Q: The target is coiled-coil-helix-coiled-coil-helix domain-containing protein 7 from Osmia, possibly just one domain of it.

Target sequence: MSKFKERAEQNLNARKQFTRNQEVENPCWKEHNISLKCLDKNNYDYEKCTLHFENYKTCKTFWKHVVTDRTIRNIQPALPLPEDREKVKAQYFS

Starting antibody Fv, numbered sequentially along each chain: VH: QVQLQESGPGLVKPSETLSLTCTVSGGSDDFATSTWIRQPPGKGLEWIGYILLEGIFHYNPSLKSRVTISVDTSKSQFSLKLSSVTAADTAVYYCATIVETGGSPKNVSIVWGHGTTVTVSS VL: DIQMTQSPSSVSASVGDRVTITCRASQGIGGALAWYQQKPGKAPKLLIYAASKLQSGVPSRFSGSGSGTDFTLTISSLQPEDFATYYCQQLLNPPYTFGQGTKVEIK

The two are predicted to dock like this:
Amino acid sequence: MSKFKERAEQNLNARKQFTRNQEVENPCWKEHNISLKCLDKNNYDYEKCTLHFENYKTCKTFWKHVVTDRTIRNIQPALPLPEDREKVKAQYFS
Amino acid sequence: QVQLQESGPGLVKPSETLSLTCTVSGGSDDFATSTWIRQPPGKGLEWIGYILLEGIFHYNPSLKSRVTISVDTSKSQFSLKLSSVTAADTAVYYCATIVETGGSPKNVSIVWGHGTTVTVSS
Amino acid sequence: DIQMTQSPSSVSASVGDRVTITCRASQGIGGALAWYQQKPGKAPKLLIYAASKLQSGVPSRFSGSGSGTDFTLTISSLQPEDFATYYCQQLLNPPYTFGQGTKVEIK
């Protein structure tokens, strides 16, 4: 493998790990980015992005409550890993 | 310090709807798993249900569809409605919630209100 | 529904005694178990959550142990303010049922 190809693969892996770390730490990473993209598209006119801000707030509130609930119930990890979040969410909505 | 206080009518007629409010004070508007529990005179504790967020709730099957729990975060309140009450619904009613301690969702406690007596009688 | 059975229903004890209260779940609940103290005319007070985690402000003479189906609350040296009724509660699956209570009274 050439050194150029090896460096390109290392850079790709580092970007994947950064994205993974953001998703592990912030269950609302996508909702946050949607809000930021709305602001960029609308020259930071906050009133045009209210729906996205409320969606992000609702997402944060949900997962915060899920973490406190799982903590008192002694379920670990308290914040589910990204791959488990849809299953856990479905359990709360059932 | 987070404090909870129940309020509502102490006397309810049979077949009517019991309606109680829990007011949360002494902290941020940051409370979770808003819960109602009751205790009939001289008896043990019975879990009624909880609400996590609007649309996310669980109720005790023994009370079936008679229970509605709702939350109003703008007022730091959550409520219980119990329809079609009978003498069997006479109890002390408690609210409870999970709160964060130390500013982290990983450090939690369960805080209870003081309880309010509801008597179902003609 | 998960049933919680406490033993004994009551215990008569003296100040300084070691008191042990047990709680059995009808199916495994891991460590999703809380213990409460209730004095007459008062709301229950959380003592232990997650089976063994002592709540802040609760005296160290209280301890909890167990996992799965069998749980124990221990008071290592009973004090006058410990005469009360104790409840366990499972927190694994709704309905979050309580045990029937254990009354600790003066001998």

A: All structures and binding outcomes here are computed predictions, and none is a measurement.

Q: With H: and L: marking the antibody's heavy and light chains, and target residues unprefixed, what comes of H:leucine 52 to glutamate and H:leucine 53 to isoleucine?

A: This mutant is predicted to bind much more weakly than the start, and no reliable pose emerges. In CDR-H2, H:Leu52 lies against Phe62, His65 and Tyr92, and H:Leu53 against Thr61 and Phe62. Burying a charge among those rings is probably costly, though either substitution could be responsible.

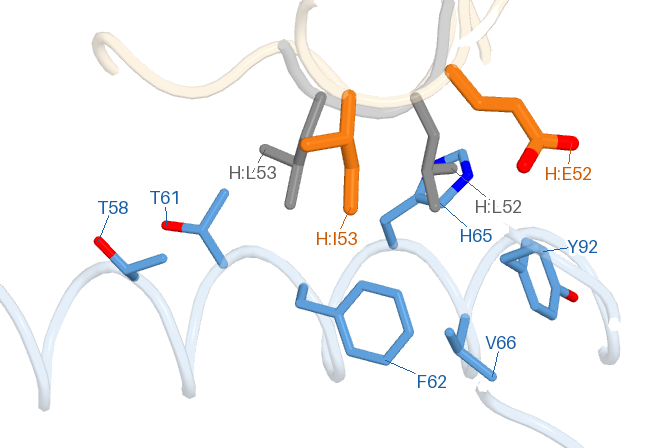
H:leucine 52 to glutamate and H:leucine 53 to isoleucine near Phe62, His65 and Tyr92, with old side chains gray, new ones orange and target residues blue. Each close-up shows one of several predicted models, with close polar atoms joined by dashes; the discussion ignores those that don't recur across predictions.

Q: What about H:proline 105 to tyrosine and H:isoleucine 110 to leucine, in CDR-H3?

A: Predicted binding is about the same, so the start remains the running best. H:Tyr105 keeps proline's contact with Val67 and adds Lys64, while H:Leu110 only grazes Ile72, which isoleucine rests against. Gain and loss may cancel.

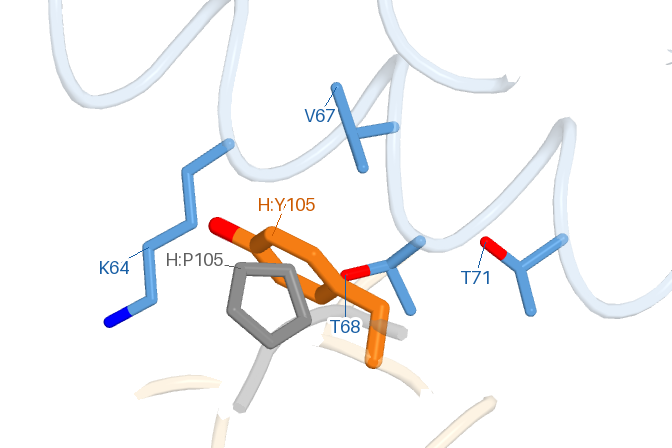
H:proline 105 to tyrosine, with Lys64 and Val67.

Q: And H:leucine 52 to phenylalanine with H:isoleucine 98 to leucine?

A: The pair is predicted to bind more tightly and becomes the running best. H:Phe52 gives up a backbone hydrogen bond to His65 but extends its packing to Val66 and Asp69. In CDR-H3, H:Leu98 reaches Thr68 and Asp69 as well as Ile72. Broader coverage of the target helix plausibly helps, though the credit cannot be divided.

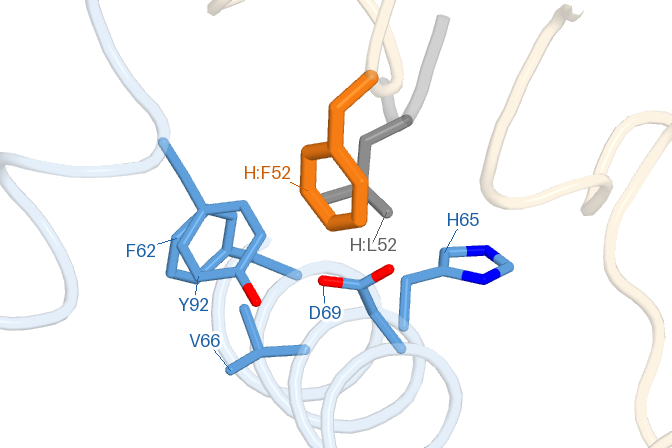
H:leucine 52 to phenylalanine, with Phe62, His65, Val66, Asp69 and Tyr92.

Q: How does H:phenylalanine 52 to aspartate fare with L:leucine 91 to tyrosine?

A: Much weaker binding is predicted, with no dependable pose. Aspartate would replace a well-packed ring with a negative charge near Asp69. Tyrosine might also crowd CDR-L3, where L:Leu91 holds Arg73 through packing and a backbone hydrogen bond.

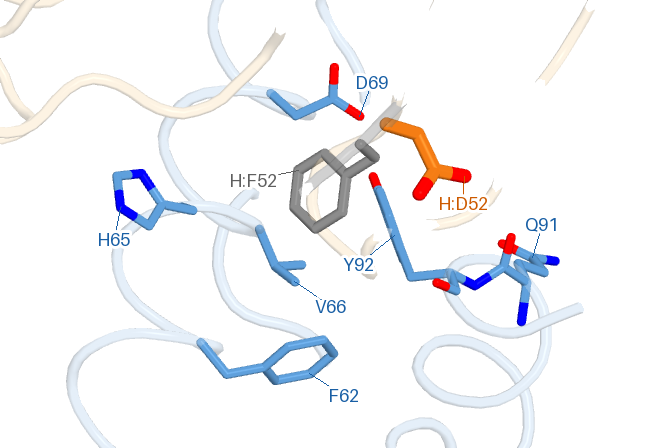
H:phenylalanine 52 to aspartate, laid onto the earlier design's pose, with Phe62, His65 and Asp69.

Q: Suppose H:phenylalanine 52 to valine accompanies H:proline 105 to tyrosine?

A: That mutant is predicted to bind more weakly, in a shifted pose. H:Val52 meets only Thr61 and His65, while H:Tyr105 spreads across Pro27, Trp63, Lys64, Val67 and Leu79. Since this tyrosine appeared earlier in a neutral pair, the likelier cause is that valine is too short to reach Phe62 and Tyr92.

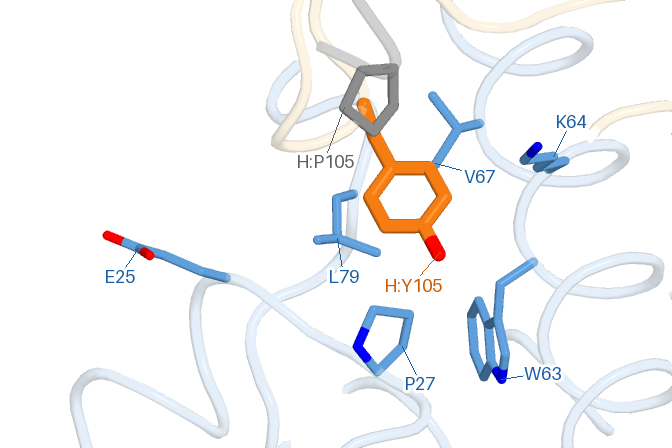
H:proline 105 to tyrosine, with the old binder laid onto the new pose, near Pro27, Trp63 and Leu79.

Q: What happens with H:valine 108 to leucine and L:glycine 31 to asparagine?

A: The prediction is for much weaker binding, and the pose is unresolved. H:Val108 in CDR-H3 nestles against Thr68, Thr71 and Ile72, while L:Gly31 in CDR-L1 just brushes Asn74. Either site may lack room for more atoms, but without a pose that is conjecture.

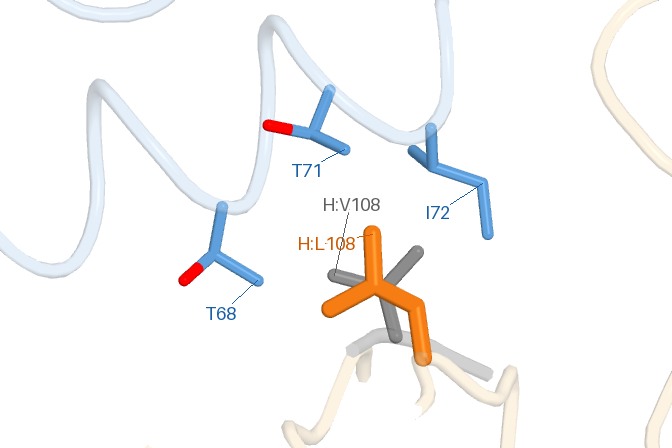
H:valine 108 to leucine, with Thr68, Thr71 and Ile72.

Q: And H:phenylalanine 57 to tyrosine plus L:alanine 50 to tyrosine?

A: Together they are predicted to bind more weakly. H:57 makes no lasting target contact with either side chain. In CDR-L2, L:Tyr50 keeps alanine's packing on the loop residue Asn74 and adds hydrogen bonds to it and Gln76, while L:Leu91 loses its packing on Arg73. Exposed hydrogen bonds compete with water and may not repay that loss.

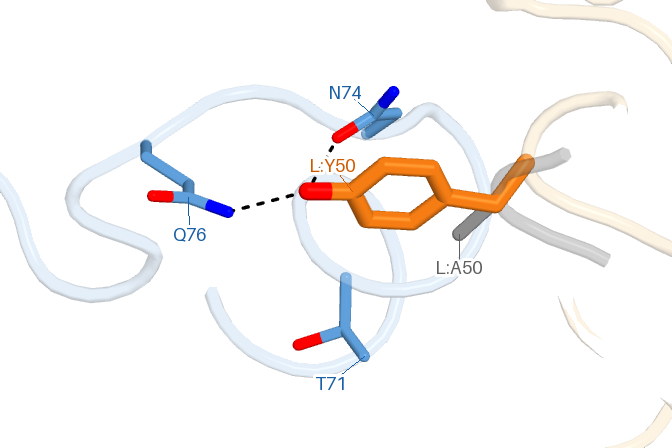
L:alanine 50 to tyrosine, with Asn74 and Gln76.

Q: What do H:histidine 58 to lysine and L:leucine 92 to tyrosine do?

A: They yield a new running best, predicted to bind more tightly. In CDR-H2, H:His58 has no stable target contact, whereas the longer lysine hydrogen-bonds to the backbone of Gln91. L:Tyr92 keeps leucine's backbone bond to Arg73. H:Ile56 regains Phe62, although L:Leu91 loses its packing on Arg73. The lysine's bond is a plausible contributor, but its effect is not isolated.

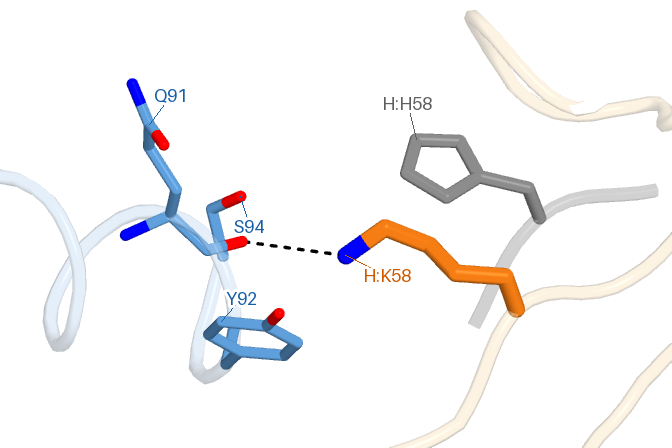
H:histidine 58 to lysine, with Gln91, Tyr92 and Ser94.

Q: How about H:phenylalanine 52 to asparagine with the framework substitution L:tyrosine 49 to lysine?

A: This one is predicted to bind much more weakly. L:Lys49 still lies on Ile72, but H:Asn52 retains only His65. Nearby, H:Leu53 loses Phe62, and H:Ile56 loses Phe62 and Tyr92. The aromatic patch seems a poor match even for an uncharged polar side chain, though the lysine may also contribute.

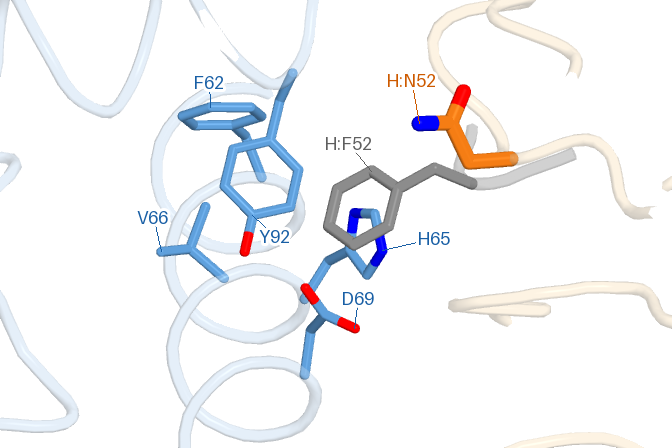
H:phenylalanine 52 to asparagine, with Phe62, His65 and Tyr92.

Q: What follows from H:threonine 33 to lysine and L:alanine 50 to leucine?

A: Weaker binding is predicted. In CDR-H1, H:Lys33 turns a marginal contact with Asp69 into a salt bridge, but brings its charge close to Arg73. L:Leu50 adds Ile72, while the backbone bonds from L:Gly31 to Asn74 and from L:Leu91 to Arg73 vanish. Repulsion and lost bonds may outweigh the additions.

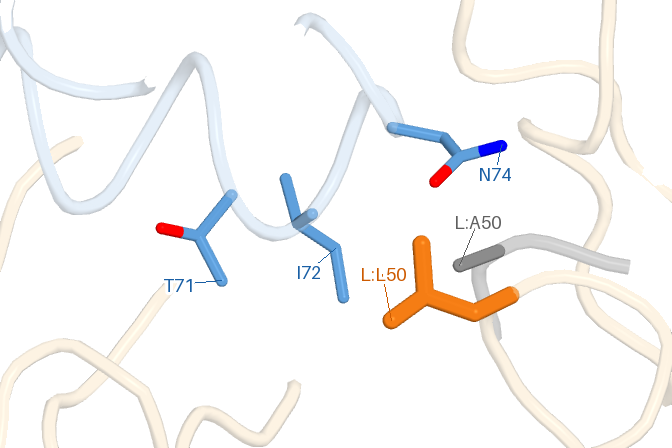
L:alanine 50 to leucine, with Ile72 and Asn74.

Q: And H:phenylalanine 52 to leucine with L:alanine 32 to serine?

A: The mutant is predicted to bind more tightly and takes over as the running best. H:Leu52 gives up Val66 and Asp69 but keeps all three rings and restores the backbone bond to His65. In CDR-L1, L:Ser32 trades packing on Arg73 for a hydrogen bond to its backbone, and H:Thr33 now bonds to Asp69. These polar contacts may explain the gain, which does not establish leucine as better than phenylalanine.

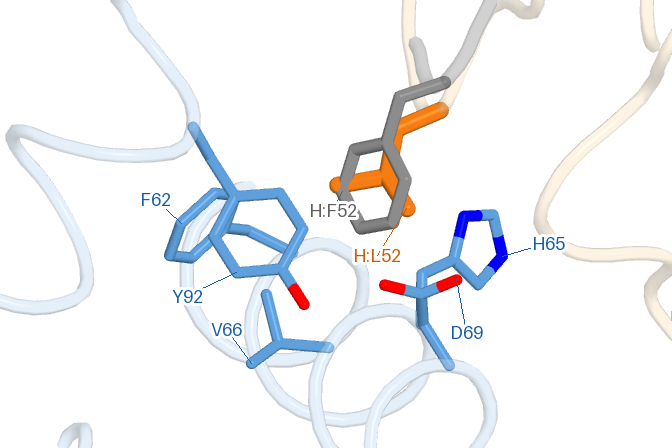
H:phenylalanine 52 to leucine, with Phe62, His65 and Tyr92.

Q: What of H:tyrosine 50 to leucine and L:serine 32 to threonine?

A: They are predicted to bind much more weakly. H:50 in CDR-H2 loses a faint contact with Tyr92, while L:Thr32 keeps the bond to Arg73 and adds packing. Elsewhere, H:Thr33 loses Asp69 and L:Gly31 loses Asn74. The direct contacts hardly explain so large a drop; the tyrosine may support neighbouring loops, or the added methyl may displace them.

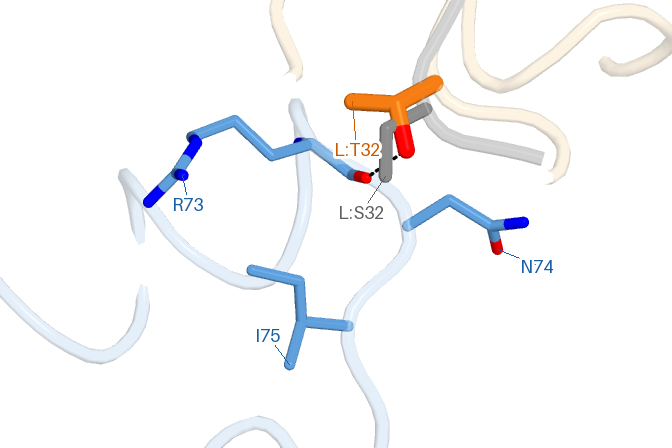
L:serine 32 to threonine, with Arg73, Asn74 and Ile75.

Q: How do H:leucine 53 to arginine and H:isoleucine 110 to tryptophan compare?

A: That combination is predicted to bind more weakly. H:Leu53 covers Thr61, Phe62 and His65, whereas arginine only skims Thr58 and Phe62. H:Trp110 reaches nothing beyond Ile72. A salt bridge from H:Glu100 to Lys64 appears, but apparently cannot offset the lost packing and the lost bonds to His65 and Asp69.

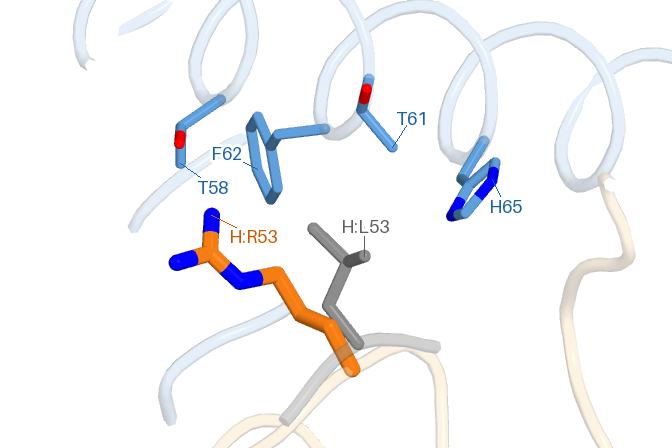
H:leucine 53 to arginine, with Thr61, Phe62 and His65.

Q: And H:isoleucine 56 to valine with H:lysine 106 to arginine?

A: Predicted binding is essentially unchanged, and neither is kept. H:Val56 still meets Phe62, Tyr92 and Phe93, although H:Leu53 slips off Thr61 and His65. H:106 in CDR-H3 makes only glancing contacts either way. Both substitutions preserve side-chain character, which probably explains the tolerance.

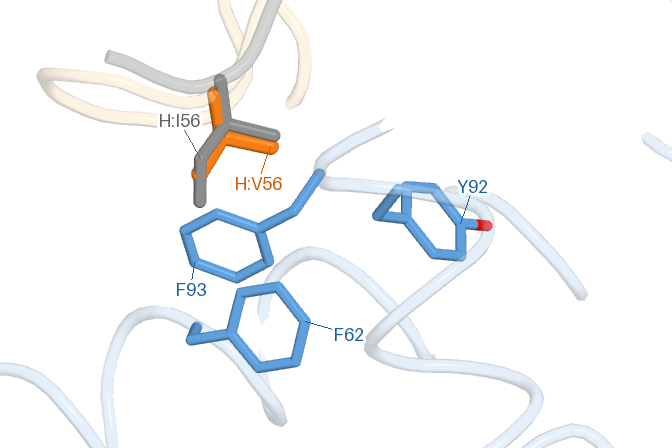
H:isoleucine 56 to valine, with Phe62, Tyr92 and Phe93.

Q: What is the result of H:aspartate 30 to asparagine and H:tyrosine 50 to glycine?

A: The mutant is predicted to bind more weakly. In CDR-H1, H:Asn30 keeps the hydrogen bond to His65 but not the packing. H:Gly50 has no steady target contact, H:Leu52 loses Phe62, and H:Thr33 loses Asp69. That last bond has now broken both times H:Tyr50 is replaced, suggesting a supporting role for the ring.

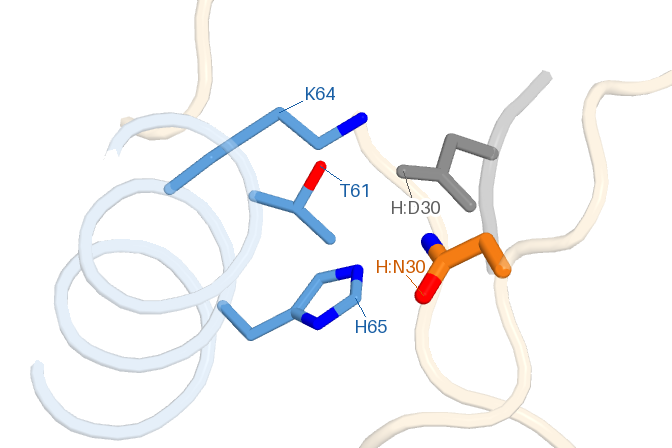
H:aspartate 30 to asparagine, with Lys64 and His65.

Q: What about L:serine 32 to asparagine and L:tyrosine 92 to leucine?

A: Here the design is predicted to bind much more weakly. L:Asn32 loses the bond to Arg73's backbone and merely brushes Arg73 and Ile75, while L:Leu92 keeps its own backbone bond. H:Asp30 and H:Thr33 also lose their hydrogen bonds. Asparagine may fit serine's space poorly, though losing the tyrosine could matter too.

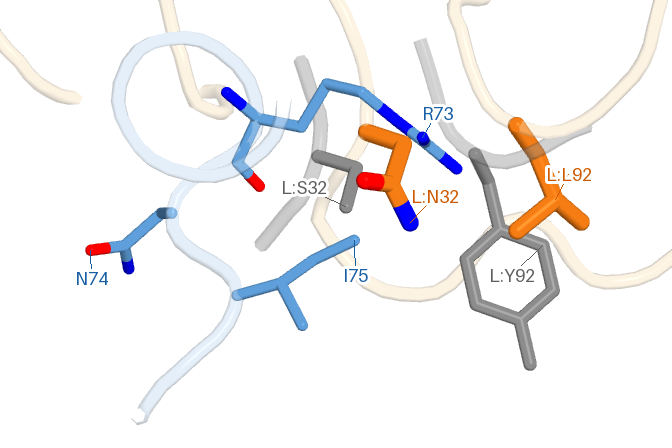
L:serine 32 to asparagine and L:tyrosine 92 to leucine, with Arg73 and Ile75.

Q: And H:threonine 33 to tyrosine with L:leucine 91 to tryptophan?

A: Binding is predicted to be much weaker. H:Tyr33 keeps the bond to Asp69 and adds packing, but L:Trp91 loses leucine's hold on Arg73, only grazing it and Asp69. The bonds from H:Asp30 and H:Leu52 to His65 also go. Two bulky rings near Asp69 may be more than the interface can accommodate.

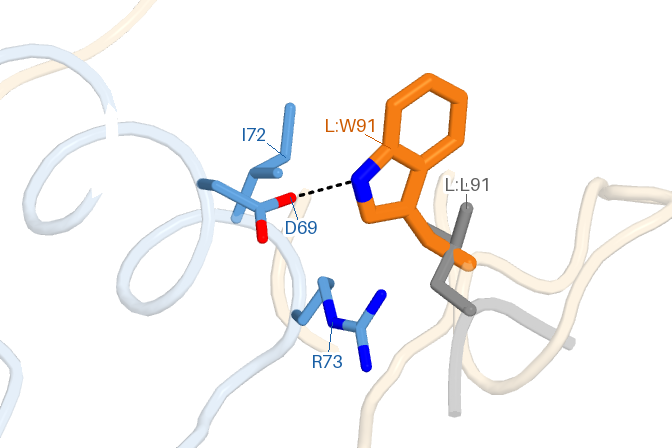
L:leucine 91 to tryptophan, with Asp69 and Arg73.

Q: How does H:proline 105 to histidine fare with L:tyrosine 92 to histidine?

A: It is predicted to bind about as tightly as the running best, which stays. H:His105 loses proline's packing on Val67 and its backbone bond to Thr71, so those contacts seem dispensable. L:His92 keeps the bond to Arg73, which uses the backbone and survives every side chain tried there.

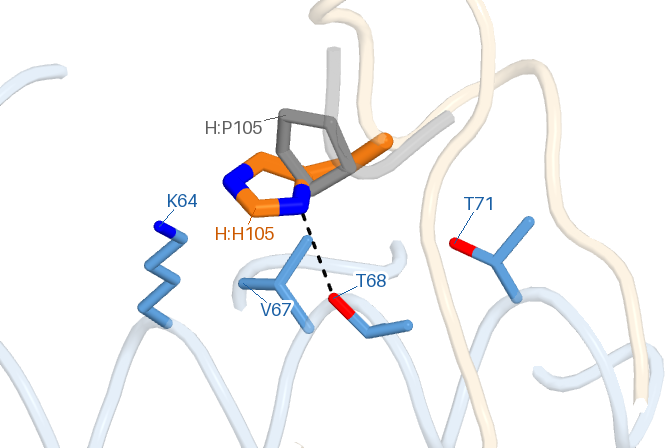
H:proline 105 to histidine, with Val67 and Thr71.

Q: Which design is best overall?

A: It is the one carrying H:histidine 58 to lysine, H:isoleucine 98 to leucine, L:alanine 32 to serine and L:leucine 92 to tyrosine, with H:52 back at leucine. It is predicted to bind much more tightly than the start, and its modelled interface is moderately confident.

Final sequence: VH: QVQLQESGPGLVKPSETLSLTCTVSGGSDDFATSTWIRQPPGKGLEWIGYILLEGIFKYNPSLKSRVTISVDTSKSQFSLKLSSVTAADTAVYYCATLVETGGSPKNVSIVWGHGTTVTVSS VL: DIQMTQSPSSVSASVGDRVTITCRASQGIGGSLAWYQQKPGKAPKLLIYAASKLQSGVPSRFSGSGSGTDFTLTISSLQPEDFATYYCQQLYNPPYTFGQGTKVEIK

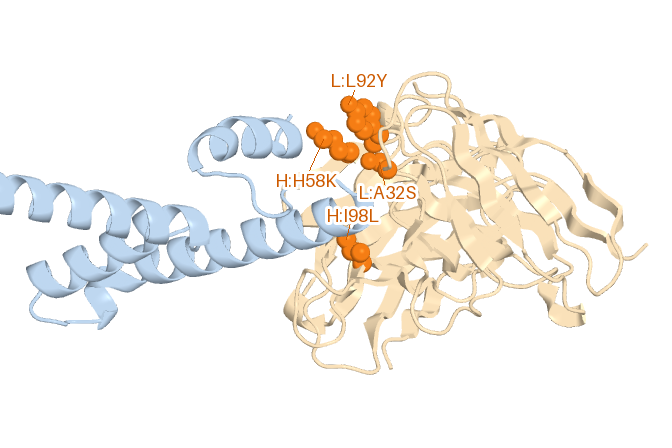
The whole final complex, with the target pale blue, the binder pale orange and side chains that differ from the start as orange spheres.

Q: What does this target want from a binder?

A: The predictions favor nonpolar cover for Phe62, His65, Tyr92 and Phe93: leucine or phenylalanine at H:52, leucine at H:53, and isoleucine or valine at H:56. Along Thr68, Thr71 and Ile72 they favor aliphatic side chains, namely H:Leu98, H:Val108 and H:Ile110.

Around that packing they favor hydrogen bonds from H:Asp30 to His65, H:Thr33 to Asp69 and H:Lys58 to Gln91's backbone. Arg73 is best met by a small L:Ser32, by L:Leu91 and by the backbone of L:92.

They disfavor polar or short side chains at H:52, arginine at H:53, replacement of H:Tyr50, and added bulk at H:33, H:108, L:31, L:50 or L:91, or beyond serine at L:32. Because every mutant pairs two substitutions, these preferences remain inferences. Throughout, a new contact seems worth little when established ones are lost with it.